Scientist: A phenylalanine sits next to a tryptophan at the end of a helix in our target, a BON domain-containing protein from Hyphomicrobiales. The target sequence is MAWWIPGSRDVINGIAVTPPEQDAPILVEEAVRLALEKDPLVDAAQVRVGVRRRVVRLTGWTKTEAIRAAAEADAWFVFSVDDVINEIEVGS

The starting nanobody is QVQLVESGGGLVQAGGSLRLSCAASGFTSDNYSVWWYRQAPGKEREWVAAILSRNGRTWYADSVKGRFTISRDNAKNTVYLQMNSLKPEDTAVYYCNVRIRLSLLTIEDYWGQGTQVTVSA

A model of the two together, with the target as the first chain:
């Protein structure tokens, strides 16, 4: 993998910006949140996303178990995720 | 131009079975998920099941666990929903939704037009 050709679009402030960003916890968190926001059943504002070392932890609240399961599926939809710890509470 | 075709719906007596298909074409990504939703008249759309292409993991709504099975044909871009032990409460239009992750921060999603499932008492 060649990092750079001078003038590449993948360079920001003289620092190469490519594959490592796919594994950065903040970018994984944003990728998970994007999937949650795209999910018509999930109120993303009710779910908190934590990321450490390719493990996603979900907390917060959903109305039903079905929504809790869908949120878990959304977290797994990020290819740099090895595990999801689902601690979302269900309340009706 | 992504295209989704649902099929396999119909009329069945309670206790019977149907298999729905969602055939997808027009994309070459191997990073996608397929979701089944259903909506009965006058009710909110309800999620049923999901399968992830990357690792084959599946998820089910509690109302269908043990009765429905989502699966994927590796040789075709086709996902199936096997519905067993059907109940009148399963009567709905079933929709296939394909979500394609193009990059870490880019997702496209597509919906089929739906297929009717009617379960008579």
């Amino acid at each position: 993998m060649a990092w750079w050709i001078p003038g590449s679009r993948d360079v920001i402030n003289g620092i190469a910006v490519t594959p490592p960003e796919q594994d950065a916890p903040i970018l994984v968190e944003e990728a998970v949140r994007l999937a949650l926001e795209k999910d018509p059943l999930v109120d993303a504002a009710q779910v908190r996303v934590g990321v450490r070392r390719r493990v996603v932890r979900l907390t917060g609240w959903t109305k039903t178990e079905a929504i809790r399961a869908a949120a878990e599926a959304d977290a797994w939809f990020v290819f740099s995720v090895d595990d999801v710890i689902n601690e979302i509470e269900v309340g009706s | 131009q992504v295209q989704l075709v649902e099929s396999g719906g119909g009329l069945v007596q309670a206790g019977g079975s149907l298999r729905l298909s969602c055939a997808a074409s027009g994309f070459t990504s191997d990073n996608y998920s397929v979701w089944w939703y259903r909506q009965a008249p006058g009710k909110e759309r309800e999620w049923v099941a999901a399968i992830l292409s990357r690792n084959g993991r599946t998820w089910y709504a509690d109302s269908v666990k043990g009765r429905f099975t989502i699966s994927r044909d590796n040789a075709k871009n086709t996902v199936y929903l096997q519905m067993n032990s059907l109940k009148p409460e399963d009567t709905a239009v079933y929709y296939c939704n394909v979500r394609i992750r193009l990059s870490l921060l880019t997702i496209e999603d597509y919906w089929g037009q739906g297929t009717q499932v009617t379960v008579s008492a």

Numbering is sequential along each chain, not by an antibody scheme. How do they meet?

Colleague: Structures and binding changes alike come from computation, not lab measurement. That phenylalanine, target F77, touches all three CDR loops. Binder CDR2 covers target W76, framework tryptophans lie against an alanine-rich helix, and CDR3 reaches the acidic target residues D39 and D74.

Scientist: Do R99D and R101N together hurt or help binding?

Colleague: They are predicted to hurt badly. In the parent sequence, binder R99 forms salt bridges with target D39 and D74, while binder R101 hydrogen-bonds to the backbone of target A31 and F77. The mutant has no reliable docked position, so its contacts are unknown.

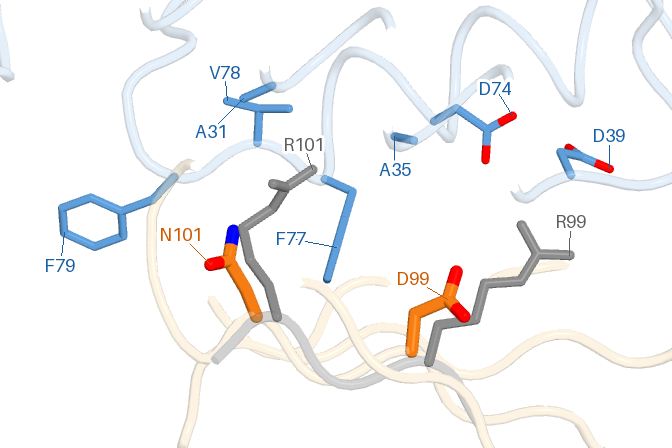
R99D and R101N near target D39, D74 and F77, with old side chains gray, new ones orange and target residues blue. These views use one predicted model apiece and draw its polar contacts as dashes; the discussion ignores those that don't recur across predictions.

Scientist: Would a mutant with R99I and R101W outcompete the parent sequence?

Colleague: No, it is expected to lose by far, again without a dependable pose. Both arginines also rest against target F77, but greasy replacements apparently cannot stand in for their combined packing and polar bonds.

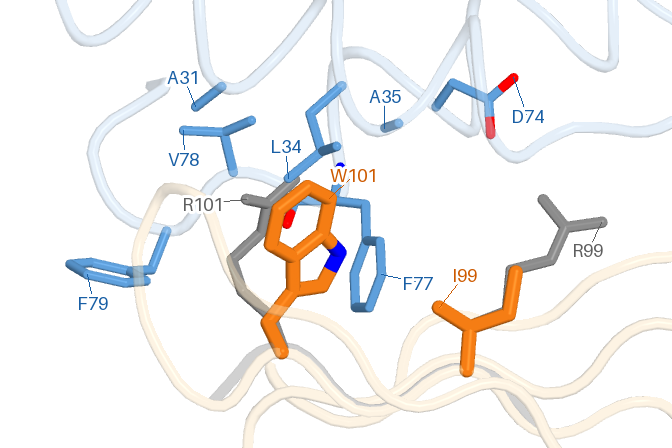
R99I and R101W overlaid on the parent pose, near target A31, D74 and F77.

Scientist: W59N with R101Q: good idea or bad idea?

Colleague: Bad idea; predicted binding drops. Binder W59 hydrogen-bonds to target E72 and spans A73 and W76, whereas the small asparagine reaches only A73. Binder Q101 still touches target F77 but lacks arginine's backbone hydrogen bonds. Either loss could be responsible.

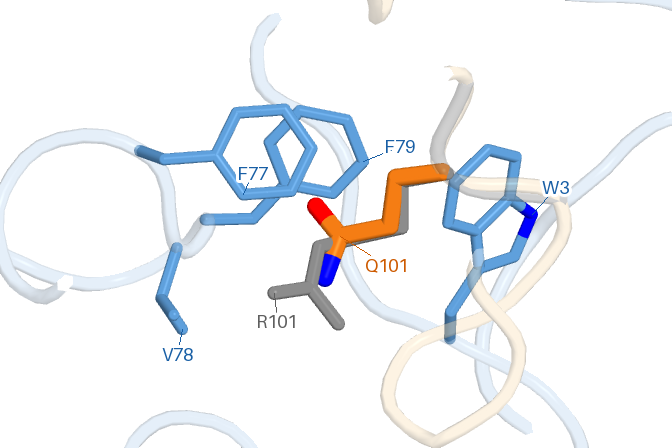
R101Q beside target F77, V78 and F79.

Scientist: Are L52F and D109L likely to strengthen binding?

Colleague: No, the prediction is about neutral. Binder F52 adds target A73 to leucine's contacts with W76 and F77, and binder L109 settles against target K38, previously just grazed. Losses elsewhere, including a hydrogen bond from binder R54, may offset this.

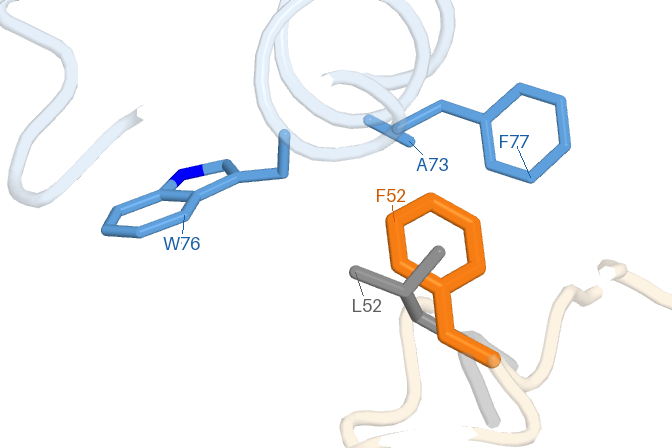
L52F beside target A73, W76 and F77.

Scientist: Do R99K and L104R hurt or help?

Colleague: They hurt predicted binding. Binder K99 keeps the charge and the contact with target F77, yet loses both salt bridges as the pose shifts. Binder R104 gives up leucine's packing against target L27 and A31. Conserving a charge evidently need not conserve its partners.

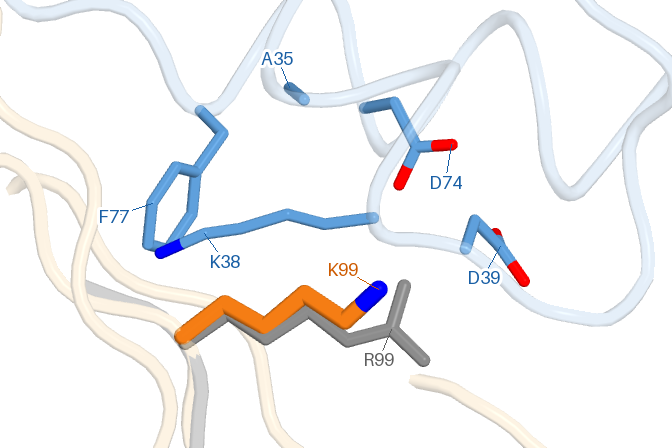
R99K near target D39, D74 and F77.

Scientist: Would N31R with T106D outcompete the parent sequence?

Colleague: Yes, the prediction favors it, and this becomes the parent sequence. Binder N31 only brushes target F77 and F79, while the longer arginine lies against F79, a plausible gain since arginine pairs well with aromatic rings. Binder residue 106 grazes target L34 either way. The pose also moves, so neither mutation gets sole credit.

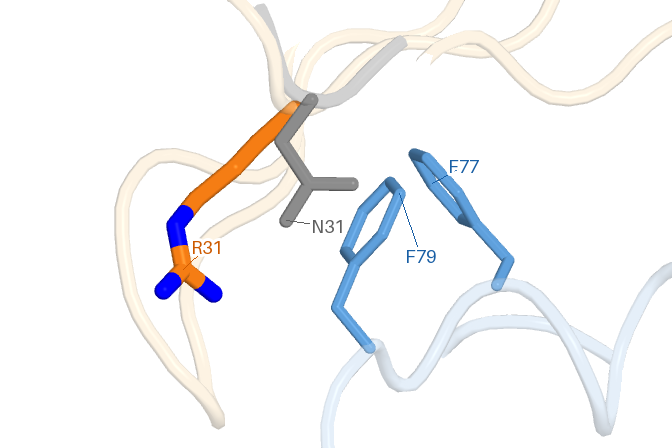
N31R beside target F77 and F79.

Scientist: Y32F plus R101P: good or bad for binding?

Colleague: Bad; computed affinity falls. Binder F32 loses tyrosine's faint contacts. Binder R101 hydrogen-bonds to the backbone of target A31 and F77 and also packs against V78 and F79. Proline cannot donate hydrogen bonds and touches only F77, which probably matters more.

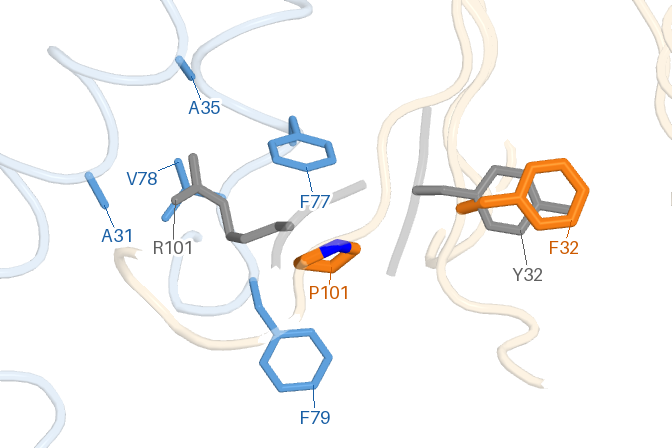
Y32F and R101P near target A31, F77, V78 and F79.

Scientist: Are S33V, R99E and S103D likely to strengthen binding?

Colleague: Yes, they are predicted to, and all three enter the parent sequence. Binder V33 offers target F77 a greasier surface than serine does, and binder residue 103 has no stable contact either way. Binder E99 trades two salt bridges for like charges near target D39 and D74, so the contacts explain the gain poorly. In the shifted pose, however, binder R101 pairs with target D74, which may compensate.

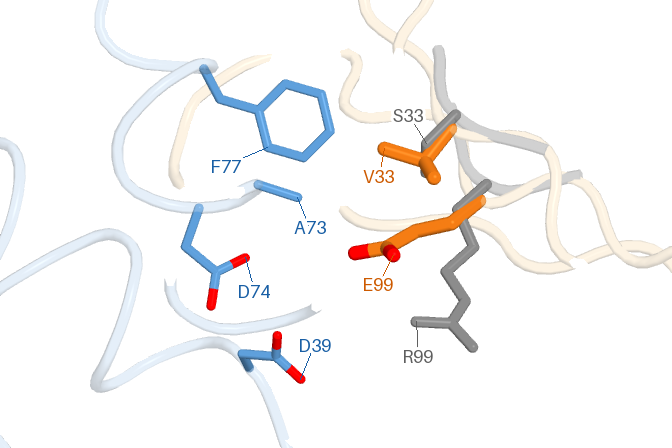
S33V and R99E near target D39, D74 and F77.

Scientist: Do Y32I and L104S hurt or help?

Colleague: Neither, by the prediction, so they are not kept. Binder residue 32 skims target F77 before and after. Binder S104 gives up leucine's packing against target A31, F77 and V78, but salt bridges appear from binder R101 to target D39 and binder D106 to target K38, perhaps balancing that.

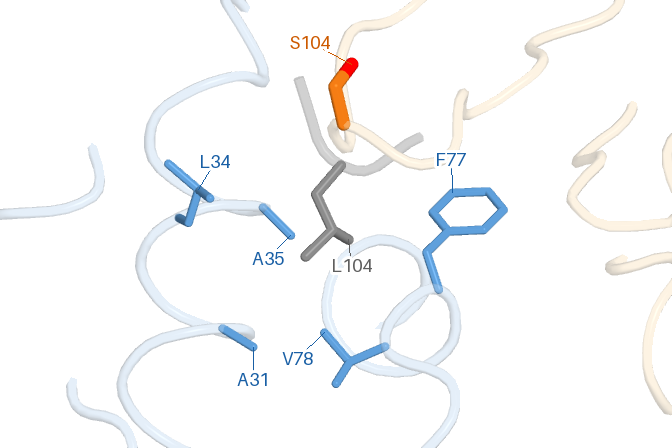
L104S near target A31, F77 and V78.

Scientist: Would Y32W, R101S and L102Y together outcompete the parent sequence?

Colleague: No, the mutant is predicted to fall far behind, with no trustworthy pose. Binder Y32 and L102 have little or no target contact, so I suspect losing binder R101's salt bridge to target D74, although two bulkier rings could also disturb the loops.

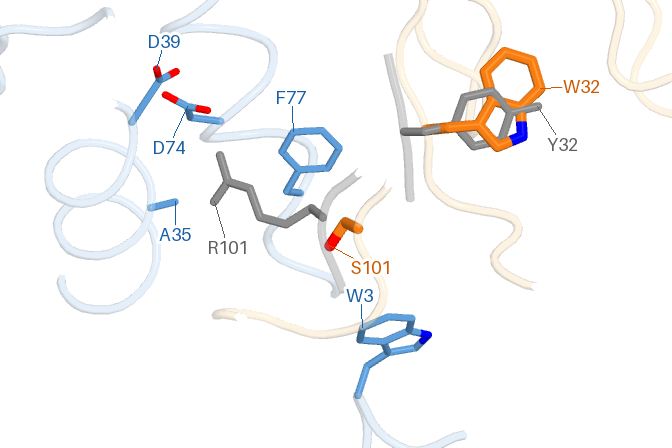
Y32W and R101S overlaid on the parent pose, near target D74 and F77.

Scientist: R101N with D103A: good idea or bad?

Colleague: Bad; modelled binding drops sharply. Binder N101 touches target F77 and hydrogen-bonds to its backbone, but the salt bridge to D74 is gone and the pose shifts. Binder residue 103 has no stable contact in either form, which points toward the arginine without proving it.

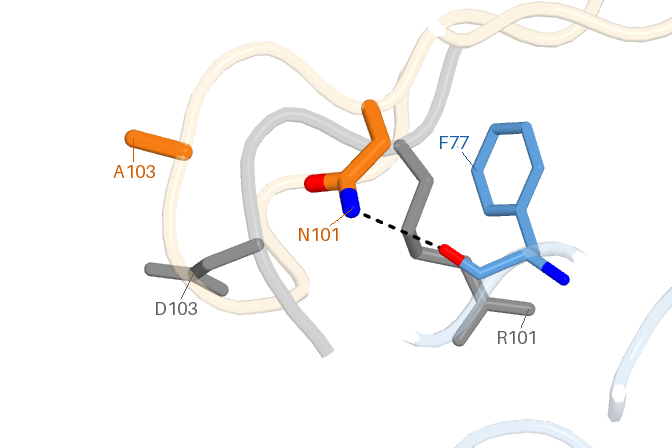
R101N and D103A, with target F77.

Scientist: Are L52F and L104Q likely to strengthen binding?

Colleague: No, they are predicted to weaken it. Binder F52 adds target F77 to its contact with W76, but binder Q104 swaps leucine's hydrophobic patch at target A31, F77 and V78 for L34 alone. Binder R54 also loses hydrogen bonds to the target backbone.

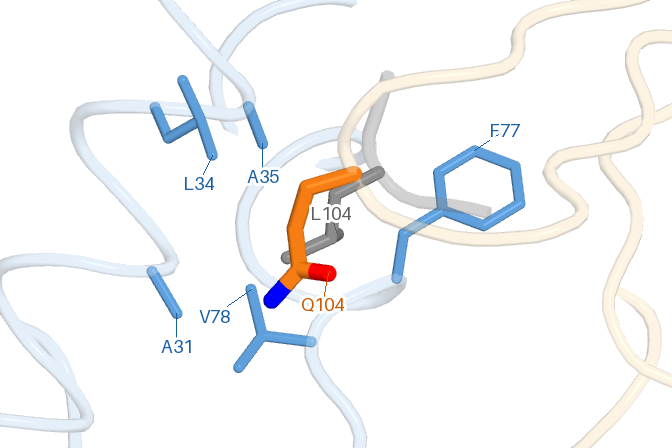
L104Q near target A31, L34, F77 and V78.

Scientist: Does L52F with L104G hurt or help?

Colleague: It helps predicted binding, and both join the parent sequence. Binder F52 again spans target W76 and F77, while binder G104 leaves leucine's patch and just skims target L34 and K38. Binder R31 gains a hydrogen bond to target F77's backbone and contact with F79. Only position 104 differs from the previous mutant, so glycine is favored over glutamine, perhaps by letting CDR3 bend more freely.

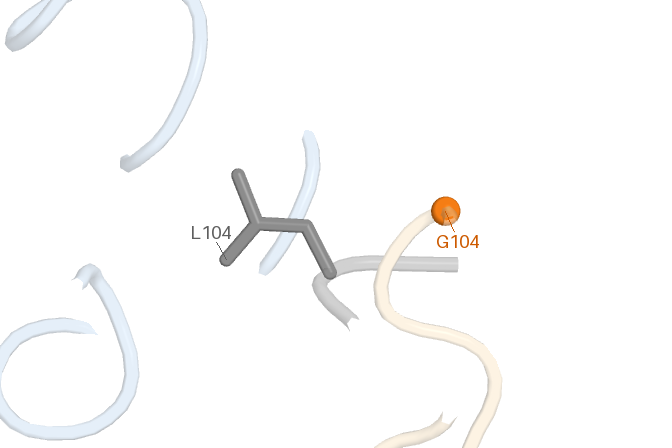
L104G, with no target residue close enough to be drawn.

Scientist: Would R31F with W59F outcompete the parent sequence?

Colleague: No, it is expected to lose heavily, and no convincing pose emerges. Binder R31 hydrogen-bonds to the backbone of target W76 and F77, and binder W59 to target E72. Phenylalanine's side chain can make none of these bonds, so ring packing alone seems insufficient at one or both positions.

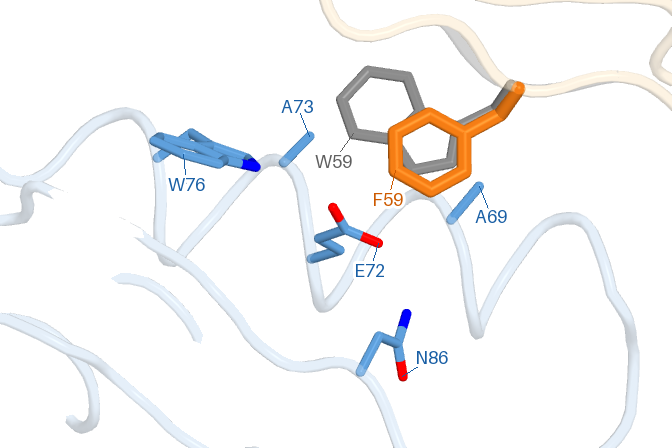
W59F overlaid on the parent pose, near target E72, A73 and W76.

Scientist: F52L and G104Y: good or bad?

Colleague: Bad; predicted affinity declines. Binder L52 still touches target W76 and F77, and binder Y104 covers target A31, F77 and V78, which glycine leaves free. Yet binder R31 loses its hydrogen bond to target F77, and binder N55 leaves target W76. Filling one patch may cost the fit elsewhere.

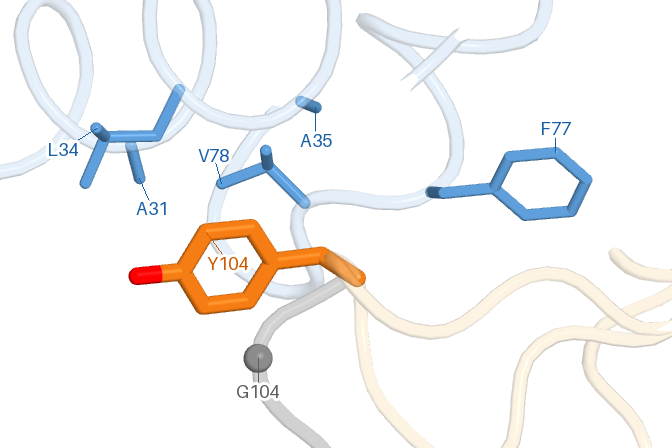
G104Y near target A31, F77 and V78.

Scientist: Are R31Y, F52L and N55L likely to strengthen binding?

Colleague: No, they are predicted to weaken it greatly. Binder L52 and L55 keep their predecessors' contacts around target W76. Binder Y31 retains target F77 but loses F79 and both backbone hydrogen bonds, and the pose moves. Arginine's loss looks the likeliest cause.

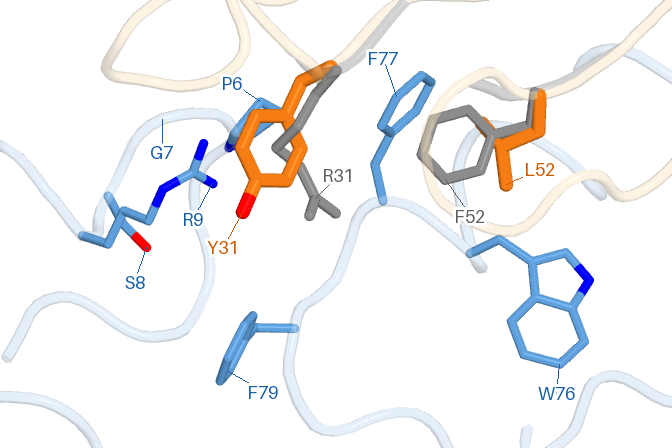
R31Y and F52L near target W76, F77 and F79.

Scientist: Do V33F and E99Q hurt or help?

Colleague: They hurt predicted binding severely. Binder Q99 keeps target F77 and removes the like charge near D39 and D74, while binder F33 extends from target F77 to A73 and W76. That sounds attractive, but binder F52 loses its contact with target F77, R31 its hydrogen bond there, and N55 its contact with target W76. The larger ring may crowd its neighbors.

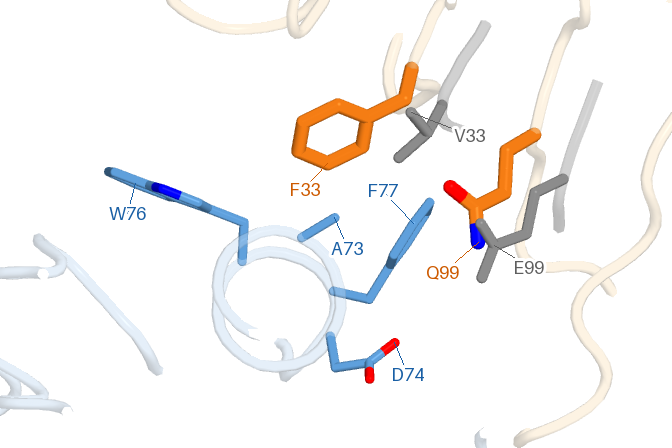
V33F and E99Q near target A73, D74, W76 and F77.

Scientist: Which design is best overall?

Colleague: The one carrying N31R, S33V, L52F, R99E, S103D, L104G and T106D. Its interface is confidently modelled, and it is predicted to bind far better than the start: QVQLVESGGGLVQAGGSLRLSCAASGFTSDRYVVWWYRQAPGKEREWVAAIFSRNGRTWYADSVKGRFTISRDNAKNTVYLQMNSLKPEDTAVYYCNVEIRLDGLDIEDYWGQGTQVTVSA

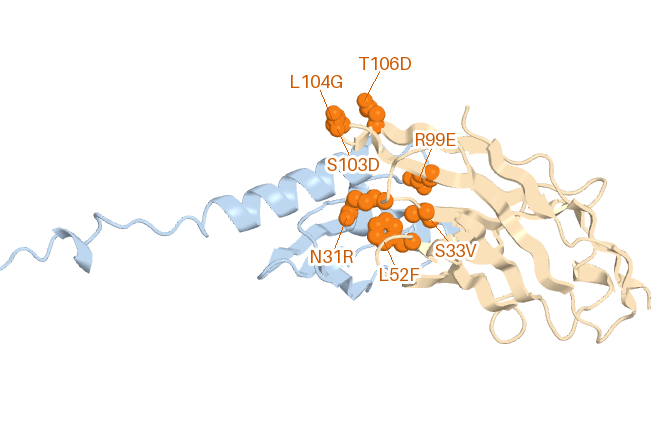
The final complex, with the target pale blue, the binder pale orange and side chains that differ from the start as orange spheres.

Scientist: So what does this target want from a binder?

Colleague: The predictions favor surrounding target W76 and F77 with a compact hydrophobic residue at binder 33, phenylalanine at 52 and an arginine at 31 that also bonds to their backbone. Binder W59 supplies both packing and a hydrogen bond to target E72, while binder W35 and W47 cover the helix's alanines. In CDR3, they favor arginine at 101 paired with target D74, aspartate at 106 paired with target K38, and glycine at 104 alongside F52. Glutamate at binder 99 is accommodated despite its acidic neighbors.

They disfavor replacing binder R101 or W59, aromatics at 31, and bulky rings at 33 or 104. Every mutant combines mutations, so these preferences remain inferences, but extra packing looks a poor trade when it costs the polar bonds around target F77.